Antibody Fv designs against a Parabasalia dynein light chain

Target, dynein light chain from Parabasalia: MASTLNNNEDRIVIVNSDCTPELLERIKAECLYATARLNTHAEMATTLKDKIEALDGKTWNVIVGHNFAANVKHIAEKFVYLYIDQLGFLLFKAQ

Starting Fv, with its heavy (HC) and light (LC) chains each numbered sequentially: VH: QVQLVQSGAEVKKPGASVKVSCKASGYTFILYNMHWVRQAPGQGLEYMGWISSLDGTTNYAQKFQGRVTMTRDTSISTVYMEVRRLRSDDTAVYYCATSFKKSEVWGQGTLVTVSS VL: DIVMTQSPSSLSASVGDRVTITCRASQNINNNLHWYQHEPGKAPKLLIYAVNNLQGGVTSRFSGSGSGTDFTLTISTLQPEDFATYYCLQNYNGRNTFGGGTKVDIK

Modelled complex:
Amino acid sequence: MASTLNNNEDRIVIVNSDCTPELLERIKAECLYATARLNTHAEMATTLKDKIEALDGKTWNVIVGHNFAANVKHIAEKFVYLYIDQLGFLLFKAQ
Amino acid sequence: QVQLVQSGAEVKKPGASVKVSCKASGYTFILYNMHWVRQAPGQGLEYMGWISSLDGTTNYAQKFQGRVTMTRDTSISTVYMEVRRLRSDDTAVYYCATSFKKSEVWGQGTLVTVSS
Amino acid sequence: DIVMTQSPSSLSASVGDRVTITCRASQNINNNLHWYQHEPGKAPKLLIYAVNNLQGGVTSRFSGSGSGTDFTLTISTLQPEDFATYYCLQNYNGRNTFGGGTKVDIK
């Protein structure tokens, strides 16, 4: 359901996540910041890894791109796959 | 707790400018845009426009294009709305609002009185 | 901007009456039509979103209908607390317009 007063959160589509609500909120915000501030997918992935590891500890993996599929192993509550517009973000914490 | 707190009432003279602040708390500021609505005494609600909290992009209602400027400061989760070249018919209560998830959150309103 | 024509501009009714309020859009807005209740001195309150969806915490006495350009808000059994001004809002393509409002006076 789209908001009556549009917002940036409407641009985010969660494909799958088991993150806590608090962690997911922070990841969504950092991904939005990355799209607004950075020019390349490599910069986005590096910056997101650094930001999320500062928040939640090591070791996070980040994949950014338009067209990919993934099946990964991850620590419980440390996985999110989302899109902002047509750009995909896969973030997960490996053992 | 999601909350929008606006700056206090203002009294201005015709030709001056007014800048109303709206401070957000209890949610991630850049996820939600800020909308502005006003109501003059004895009149209906009037939609003014919105600003993206993320990048500062604005969308103004046609009536206010050229007289209104919206800005934001993400470091303090605050949006500002400025009306320039005030006239007496700009006397109104000004509200900020956002859609938070499936709810709407409104500021308490700021009365701006324009009189000589 | 899309013009919303709301009618009537005011009405008086008794407790228990069925009240209907209409909005007409100057172009097709699909289902992008919402209804607000506004009491003087308070912020507007969203009642119904996307034509006919009741906002959480809003009494089921309120209902909405319509599509395209013609929309209706209905209060099935008017209560004393329903004294207020009602507004439609369209938000088609990220541009918002309020209707002119309908003041409901309780006799």
């Amino acid at each position: 359901m789209a908001s009556t007063l549009n917002n940036n959160e409407d641009r985010i589509v969660i494909v799958n996540s088991d993150c806590t609500p608090e962690l997911l909120e922070r990841i969504k915000a950092e991904c939005l910041y990355a799209t607004a501030r950075l020019n390349t997918h490599a910069e986005m992935a590096t910056t997101l890894k650094d930001k999320i590891e500062a928040l939640d500890g090591k070791t996070w993996n980040v994949i950014v791109g338009h067209n990919f599929a993934a099946n990964v192993k991850h620590i419980a509550e440390k996985f999110v796959y989302l899109y902002i517009d047509q750009l995909g973000f896969l973030l997960f914490k490996a053992q | 707790q999601v909350q929008l707190v606006q700056s206090g009432a203002e009294v201005k003279k015709p030709g001056a400018s007014v800048k109303v602040s709206c401070k957000a708390s209890g949610y991630t500021f850049i996820l939600y845009n800020m909308h502005w609505v006003r109501q003059a005494p004895g009149q209906g609600l009037e939609y003014m426009g919105w600003i993206s909290s993320l990048d500062g992009t604005t969308n103004y209602a046609q009536k206010f294009q050229g007289r209104v400027t919206m800005t934001r400061d993400t470091s303090i989760s605050t949006v500002y709305m400025e009306v320039r070249r005030l006239r007496s018919d700009d006397t109104a209560v000004y509200y900020c609002a956002t859609s938070f998830k499936k709810s709407e959150v409104w500021g308490q309103g700021t009365l701006v009185t324009v009189s000589s | 901007d899309i013009v919303m024509t709301q009618s009537p501009s005011s009405l008086s009714a008794s407790v228990g009456d069925r009240v209907t309020i209409t909005c007409r859009a100057s172009q097709n807005i699909n289902n992008n039509l919402h209804w607000y209740q506004h009491e003087p001195g308070k912020a507007p309150k969203l009642l119904i979103y996307a034509v006919n969806n009741l906002q959480g915490g809003v009494t089921s006495r309120f209902s909405g209908s319509g599509s395209g350009t013609d929309f209706t808000l209905t209060i099935s059994t008017l209560q004393p607390e329903d004294f207020a001004t009602y507004y439609c809002l369209q938000n088609y393509n990220g541009r918002n317009t309020f209707g002119g409002g309908t003041k409901v006076d309780i006799k």

All structures and binding effects described here are predicted by computation rather than measured in a laboratory.

1. How do HC Leu31Arg and LC Asn91Lys together affect binding strength? HC Leu31, in CDR-H1, forms backbone hydrogen bonds with target Asn8 and Glu9 and rests against Glu9, Glu25 and Lys28. LC Asn91, in CDR-L3, hydrogen-bonds to the target backbone at Ser3 and Thr4. Result: Predicted binding strength decreases sharply, and the starting design remains the baseline. Neither new side chain can be placed reliably, so contacts cannot explain the loss.

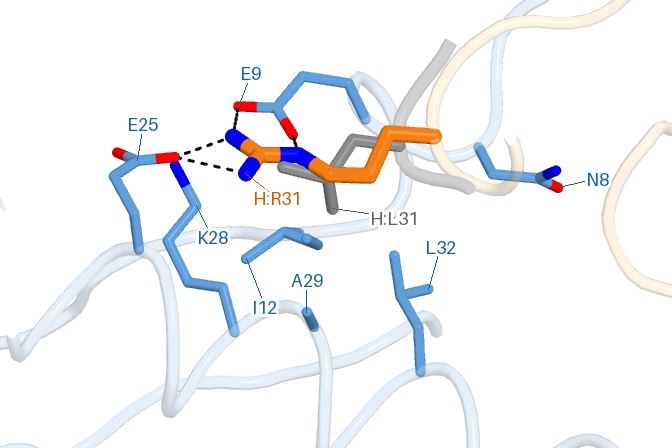
HC Leu31Arg near target Glu9, Glu25 and Lys28, with the old side chain gray, the new one orange and target residues blue. Only one of the repeated predictions is pictured each time, with dashes for its possible hydrogen bonds; the text follows the consensus of the predictions, so the two can differ.

2. Is it true that HC Ala97Lys would leave binding unaffected? This CDR-H3 alanine only grazes target Leu5. Result: No, binding is predicted to drop, and the alanine stays. Lysine makes the same marginal contact, leaving the cause unclear.

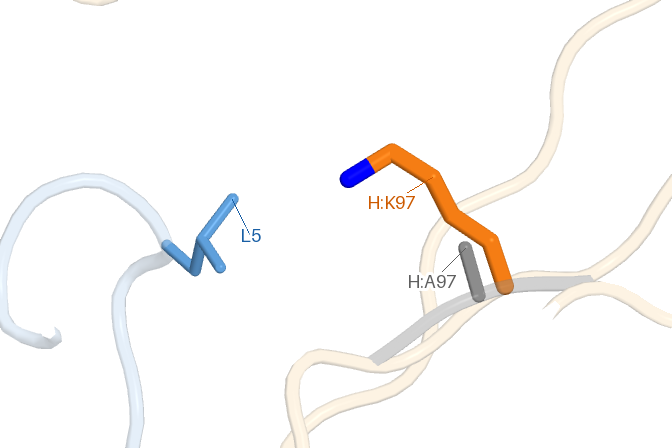
HC Ala97Lys beside target Leu5.

3. Is binding diminished in the LC Gly94Asn design? The glycine, in CDR-L3, scarcely reaches target Asn6. Result: No, predicted binding is enhanced, and this design becomes the baseline. The asparagine lies against target Asn6, as HC His35 now does too. Supplying a side chain where glycine has none probably helps enclose this target loop.

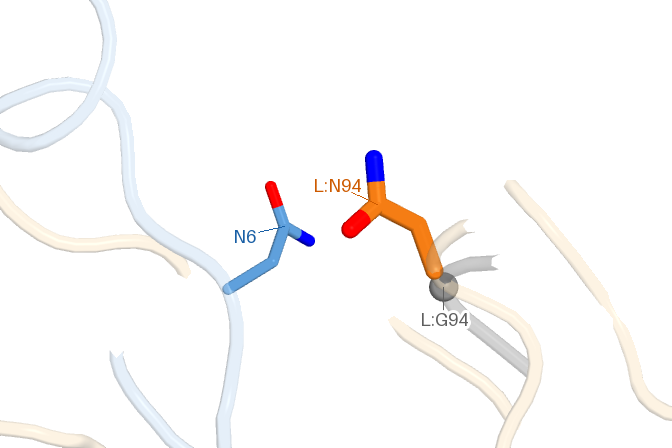
LC Gly94Asn beside target Asn6.

4. What happens to binding with HC Ser52Asn and HC Glu104Thr? HC Ser52, in CDR-H2, hydrogen-bonds to target Asn8, while HC Glu104, in CDR-H3, hydrogen-bonds to target Thr4 and touches Leu5. Result: It is predicted to go up, and both substitutions join the baseline. The asparagine keeps the bond to target Asn8, while the threonine just brushes Met1 and Ala2. The binder shifts, and HC His35, Ser99 and Trp106 engage target Met1 at the expense of some contacts with Leu5, Asn7 and Asn8. This hold on the target's N-terminus may help, but neither substitution can be credited alone.

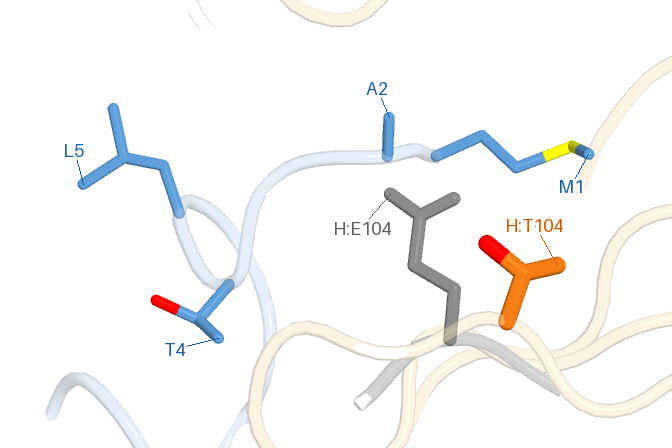
HC Glu104Thr with target Met1, Ala2, Thr4 and Leu5.

5. Does binding rise after LC His34Tyr? In the baseline, this CDR-L1 histidine sits against target Ala2. Result: No, predicted binding stays about flat, and the histidine is kept. Tyrosine makes the same contact. HC Ser99 gains a hydrogen bond to the target backbone while LC Asn96 loses one, which may be an even trade.

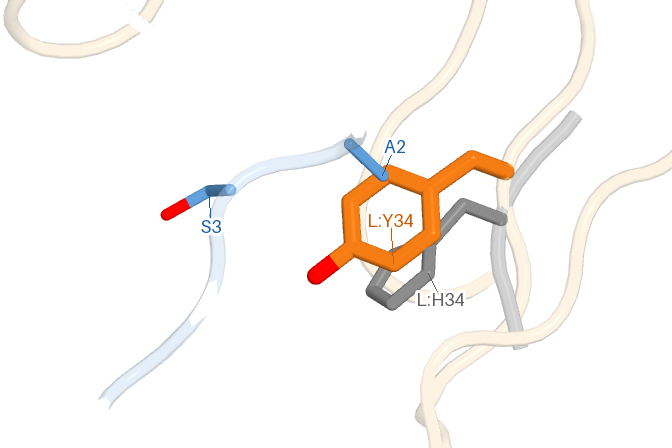
LC His34Tyr with target Ala2 and Ser3.

6. Would I regret ordering HC Asn33Ser with HC Leu54Tyr? HC Asn33, in CDR-H1, hydrogen-bonds with target Asn6 and Asn7. HC Leu54, in CDR-H2, touches target Asn8 and a helical patch of Leu32, Tyr33 and Ala36. Result: Probably; predicted binding gets far worse, and the baseline stands. Serine keeps both bonds. Tyrosine adds hydrogen bonds to target Thr35 and the Leu32 backbone but loses contact with Tyr33. A bulky ring may suit this hydrophobic patch poorly, though the serine could also be responsible.

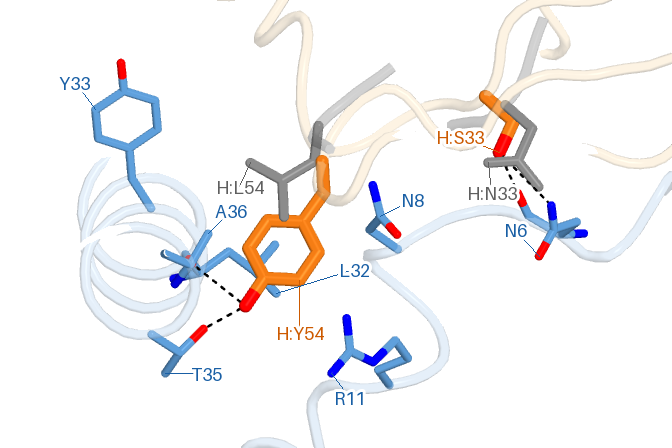
HC Leu54Tyr and HC Asn33Ser with target Asn6, Asn8, Leu32, Tyr33 and Thr35.

7. What is the impact of HC Leu31Gln combined with the reversion HC Asn52Ser? HC Leu31 pairs its backbone with target Asn8 and Glu9 and leans on Glu9, while HC Asn52 hydrogen-bonds to target Asn8. Result: Computed binding strength decreases, so neither is kept. Glutamine adds hydrogen bonds to target Glu9 and Glu25, and serine still bonds to Asn8. However, the binder shifts, and HC Thr28 loses its hold on target Glu25. The new polar contacts may merely displace existing ones, although the two substitutions' effects cannot be separated.

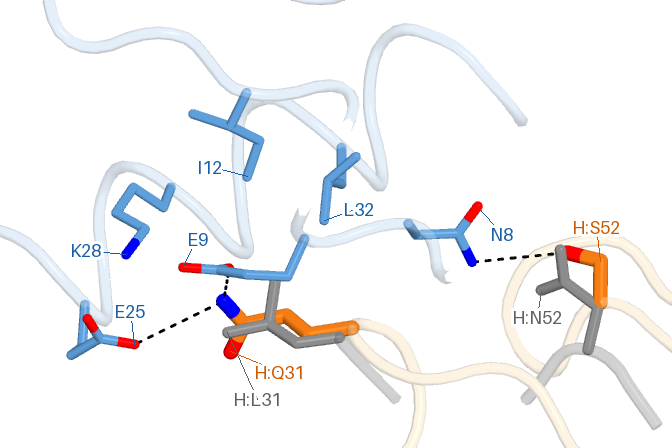
HC Leu31Gln and HC Asn52Ser with target Asn8, Glu9 and Glu25.

8. Would HC His35Tyr leave binding unaffected? This CDR-H1 histidine lies against target Met1. Result: Yes, predicted binding is essentially unaffected, and the baseline is unchanged. Tyrosine also meets target Met1, suggesting that either ring offers the methionine a similar surface.

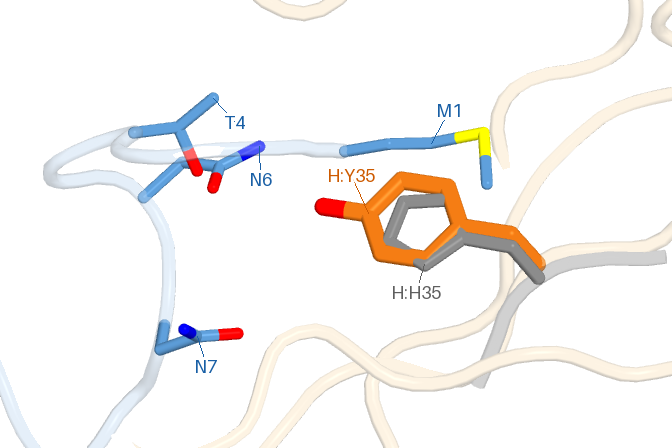
HC His35Tyr with target Met1, Thr4, Asn6 and Asn7.

9. Is binding diminished by HC Asn52Ser together with HC Leu54Phe? The asparagine hydrogen-bonds to target Asn8, and the leucine touches target Asn8, Leu32, Tyr33 and Ala36. Result: Yes, modelled binding is greatly diminished, and both are dropped. Serine retains the bond, while phenylalanine keeps the helix contacts but leaves target Asn8. The binder moves, and HC His35 and Ser99 release target Met1. As in design 6, a ring at HC position 54 may be too large, but the reversion could contribute.

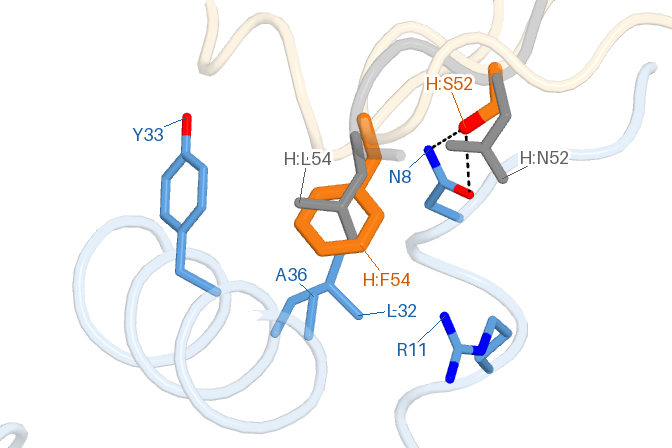
HC Leu54Phe and HC Asn52Ser with target Asn8, Leu32, Tyr33 and Ala36.

10. What happens to binding with HC Leu31Trp alone? The leucine rests on target Glu9 and makes backbone bonds with Asn8 and Glu9. Result: It is expected to go down steeply, so the leucine stays. Tryptophan keeps those contacts and extends to target Glu25 and Lys28, while HC Thr28 loses both its hydrogen bond and its packing with target Glu25. The large indole plausibly crowds out a useful neighbouring interaction.

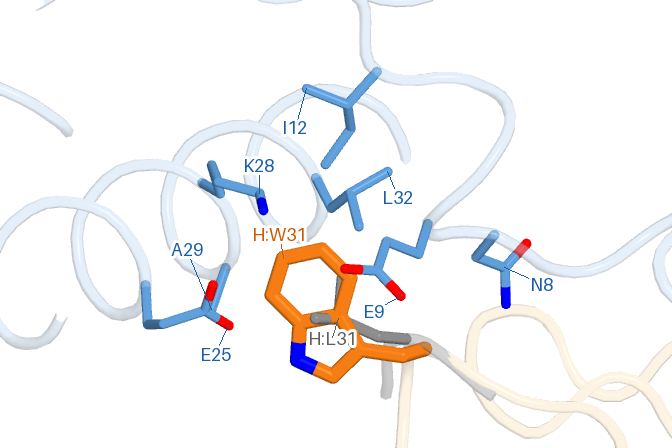
HC Leu31Trp with target Asn8, Glu9, Glu25 and Lys28.

11. Does binding rise after HC Leu54Val? The leucine spans target Asn8 and the helix residues Leu32, Tyr33 and Ala36. Result: Yes, predicted binding rises, and this design becomes the baseline. Valine gives up target Asn8 but still covers the helical patch. The binder resettles: HC Asn33 trades backbone-mediated bonds for packing on target Asn7 and a hydrogen bond to Asn8, and HC His35 moves from target Met1 to Leu5. The shorter hydrophobic side chain probably leaves its neighbours room to fit the target loop.

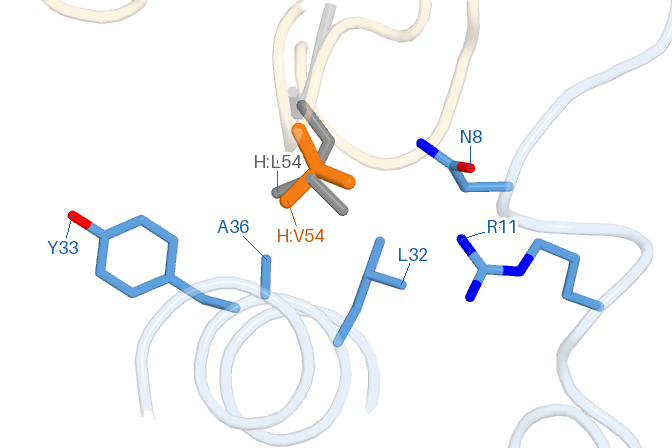
HC Leu54Val with target Asn8, Leu32, Tyr33 and Ala36.

12. Is HC Ser99Thr with HC Thr104Val an order I would regret? HC Ser99, in CDR-H3, touches target Leu5, hydrogen-bonds to its backbone, and uses its own backbone to bond with target Asn7. HC Thr104 only skims target Thr4 and Leu5. Result: Probably; computed binding gets worse, and neither is adopted. HC Thr99 touches target Met1 and adds a bond to Asn7 but loses Leu5, while HC Val104 hardly reaches target Met1. Losing the hold on Leu5 may matter, though either substitution could be at fault.

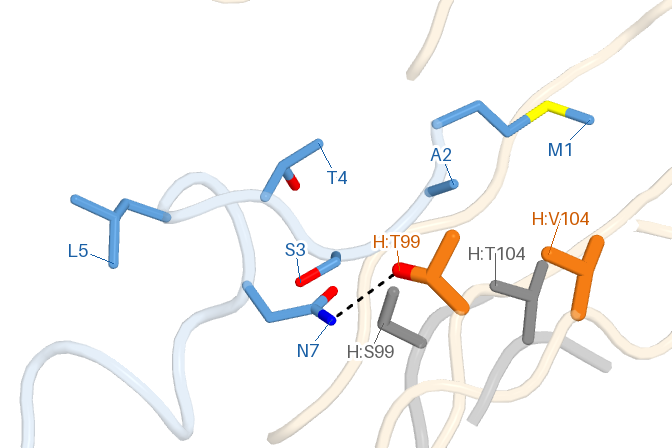
HC Ser99Thr and HC Thr104Val with target Met1, Thr4, Leu5 and Asn7.

13. How does HC Ser99Tyr alone affect binding strength? The serine sits against target Leu5 and hydrogen-bonds with both the Leu5 backbone and Asn7. Result: Predicted binding strength decreases, and the serine remains. Tyrosine still touches target Leu5 and bonds with Asn7, but the bond to the Leu5 backbone disappears. HC Asn33 and His35 also lose hydrogen bonds to target Asn6. Despite new bonds elsewhere, a small hydroxyl side chain seems to fit this loop better.

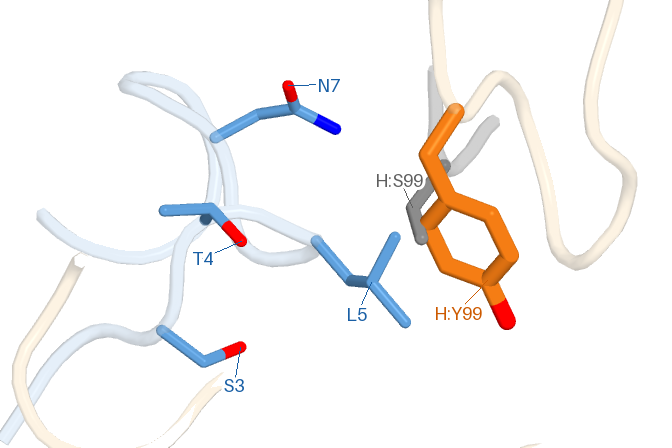
HC Ser99Tyr with target Ser3, Thr4, Leu5 and Asn7.

14. Is it true that HC Ile30Thr with HC Asn33Arg would leave binding unaffected? HC Ile30, in CDR-H1, nestles against target Ala29, Leu32 and Tyr33, and its backbone bonds to Asn8. HC Asn33 hydrogen-bonds to target Asn6 and Asn8 and touches Asn7. Result: No, binding is predicted to drop sharply, and the baseline holds. Threonine keeps only the backbone bond. Arginine retains target Asn7 and Asn8 but loses Asn6 and comes close to Arg11. Lost hydrophobic packing and repulsion between positive charges are both plausible causes.

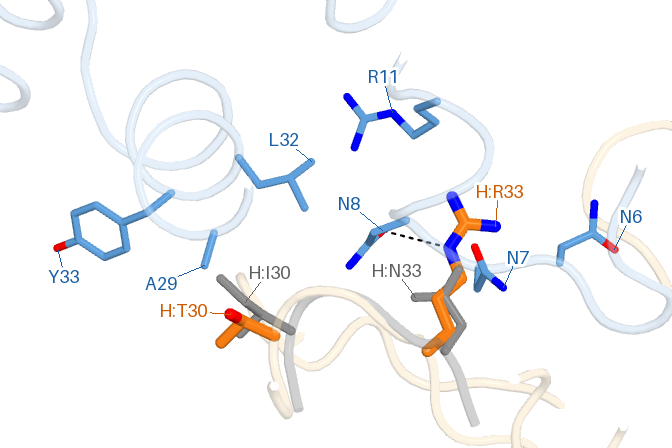
HC Asn33Arg and HC Ile30Thr with target Asn8, Arg11, Ala29, Leu32 and Tyr33.

15. Is binding diminished in the HC Leu31His design? The leucine still leans on target Glu9 and pairs with the backbone of Asn8 and Glu9. Result: Yes, predicted binding is greatly diminished, and the leucine is retained. Histidine keeps the backbone pairing, hydrogen-bonds to target Glu9 and Glu25, and touches Glu25, Lys28 and Leu32. HC Lys102 loses contact with target Met1. These contacts do not readily explain so large a loss, though burying a polar ring may cost more than its bonds repay.

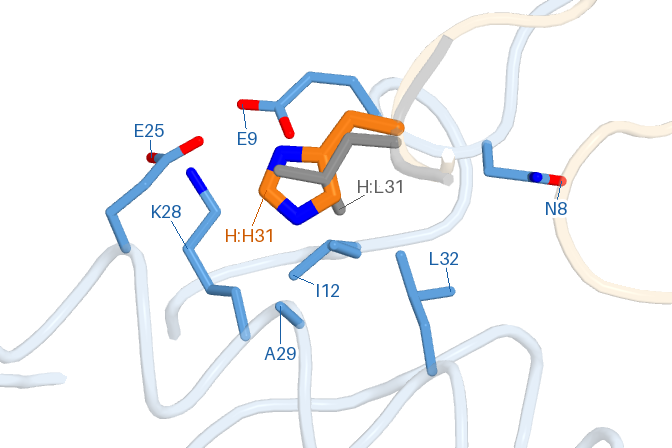
HC Leu31His with target Glu9, Glu25, Lys28 and Leu32.

The best overall is design 11, which carries HC Ser52Asn, HC Leu54Val, HC Glu104Thr and LC Gly94Asn. It is predicted to bind far better than the starting Fv, with a confidently modelled interface.

Final sequence: VH: QVQLVQSGAEVKKPGASVKVSCKASGYTFILYNMHWVRQAPGQGLEYMGWINSVDGTTNYAQKFQGRVTMTRDTSISTVYMEVRRLRSDDTAVYYCATSFKKSTVWGQGTLVTVSS VL: DIVMTQSPSSLSASVGDRVTITCRASQNINNNLHWYQHEPGKAPKLLIYAVNNLQGGVTSRFSGSGSGTDFTLTISTLQPEDFATYYCLQNYNNRNTFGGGTKVDIK

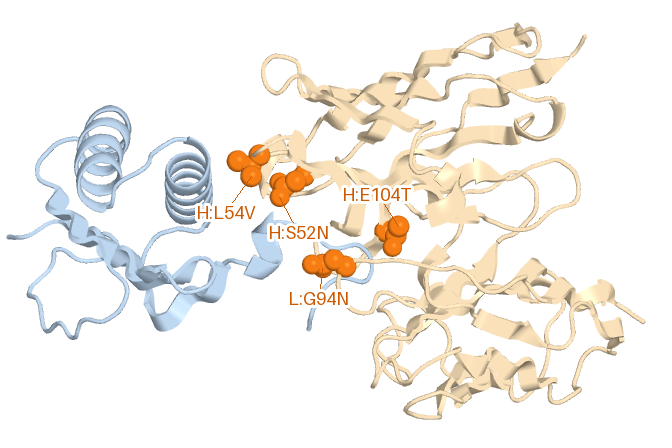
The whole final complex, with the target pale blue, the binder pale orange and side chains that differ from the start as orange spheres.

What does this target want from a binder? On the target helix, the predictions favor aliphatic side chains: HC Ile30 and a compact HC Val54 together cover target Ala29, Leu32, Tyr33 and Ala36. Nearby, they favor leucine at HC position 31, with its backbone paired to target Asn8 and Glu9, and HC Thr28 bonded to target Glu25.

Along the target's N-terminal loop, they favor mostly small, neutral polar residues. HC Asn33, HC Asn52, HC Ser99 and LC Asn91 hydrogen-bond along target Ser3 to Asn8, while LC Asn94 joins HC His35 and Trp50 around target Asn6. The support for HC Asn52 and Thr104 comes from their joint introduction. Tyrosine is tolerated at HC 35 or LC 34 in the baseline where it is tried, without a predicted gain.

The predictions argue against bulky or polar replacements at HC 31, lysine at HC 97 and enlargement of HC Ser99. On the evidence of paired substitutions only, they also disfavor aromatic rings at HC 54, threonine at HC 30 and positive charge near target Arg11. Extra contacts alone are a poor guide, since several designs add hydrogen bonds yet are predicted to bind less well.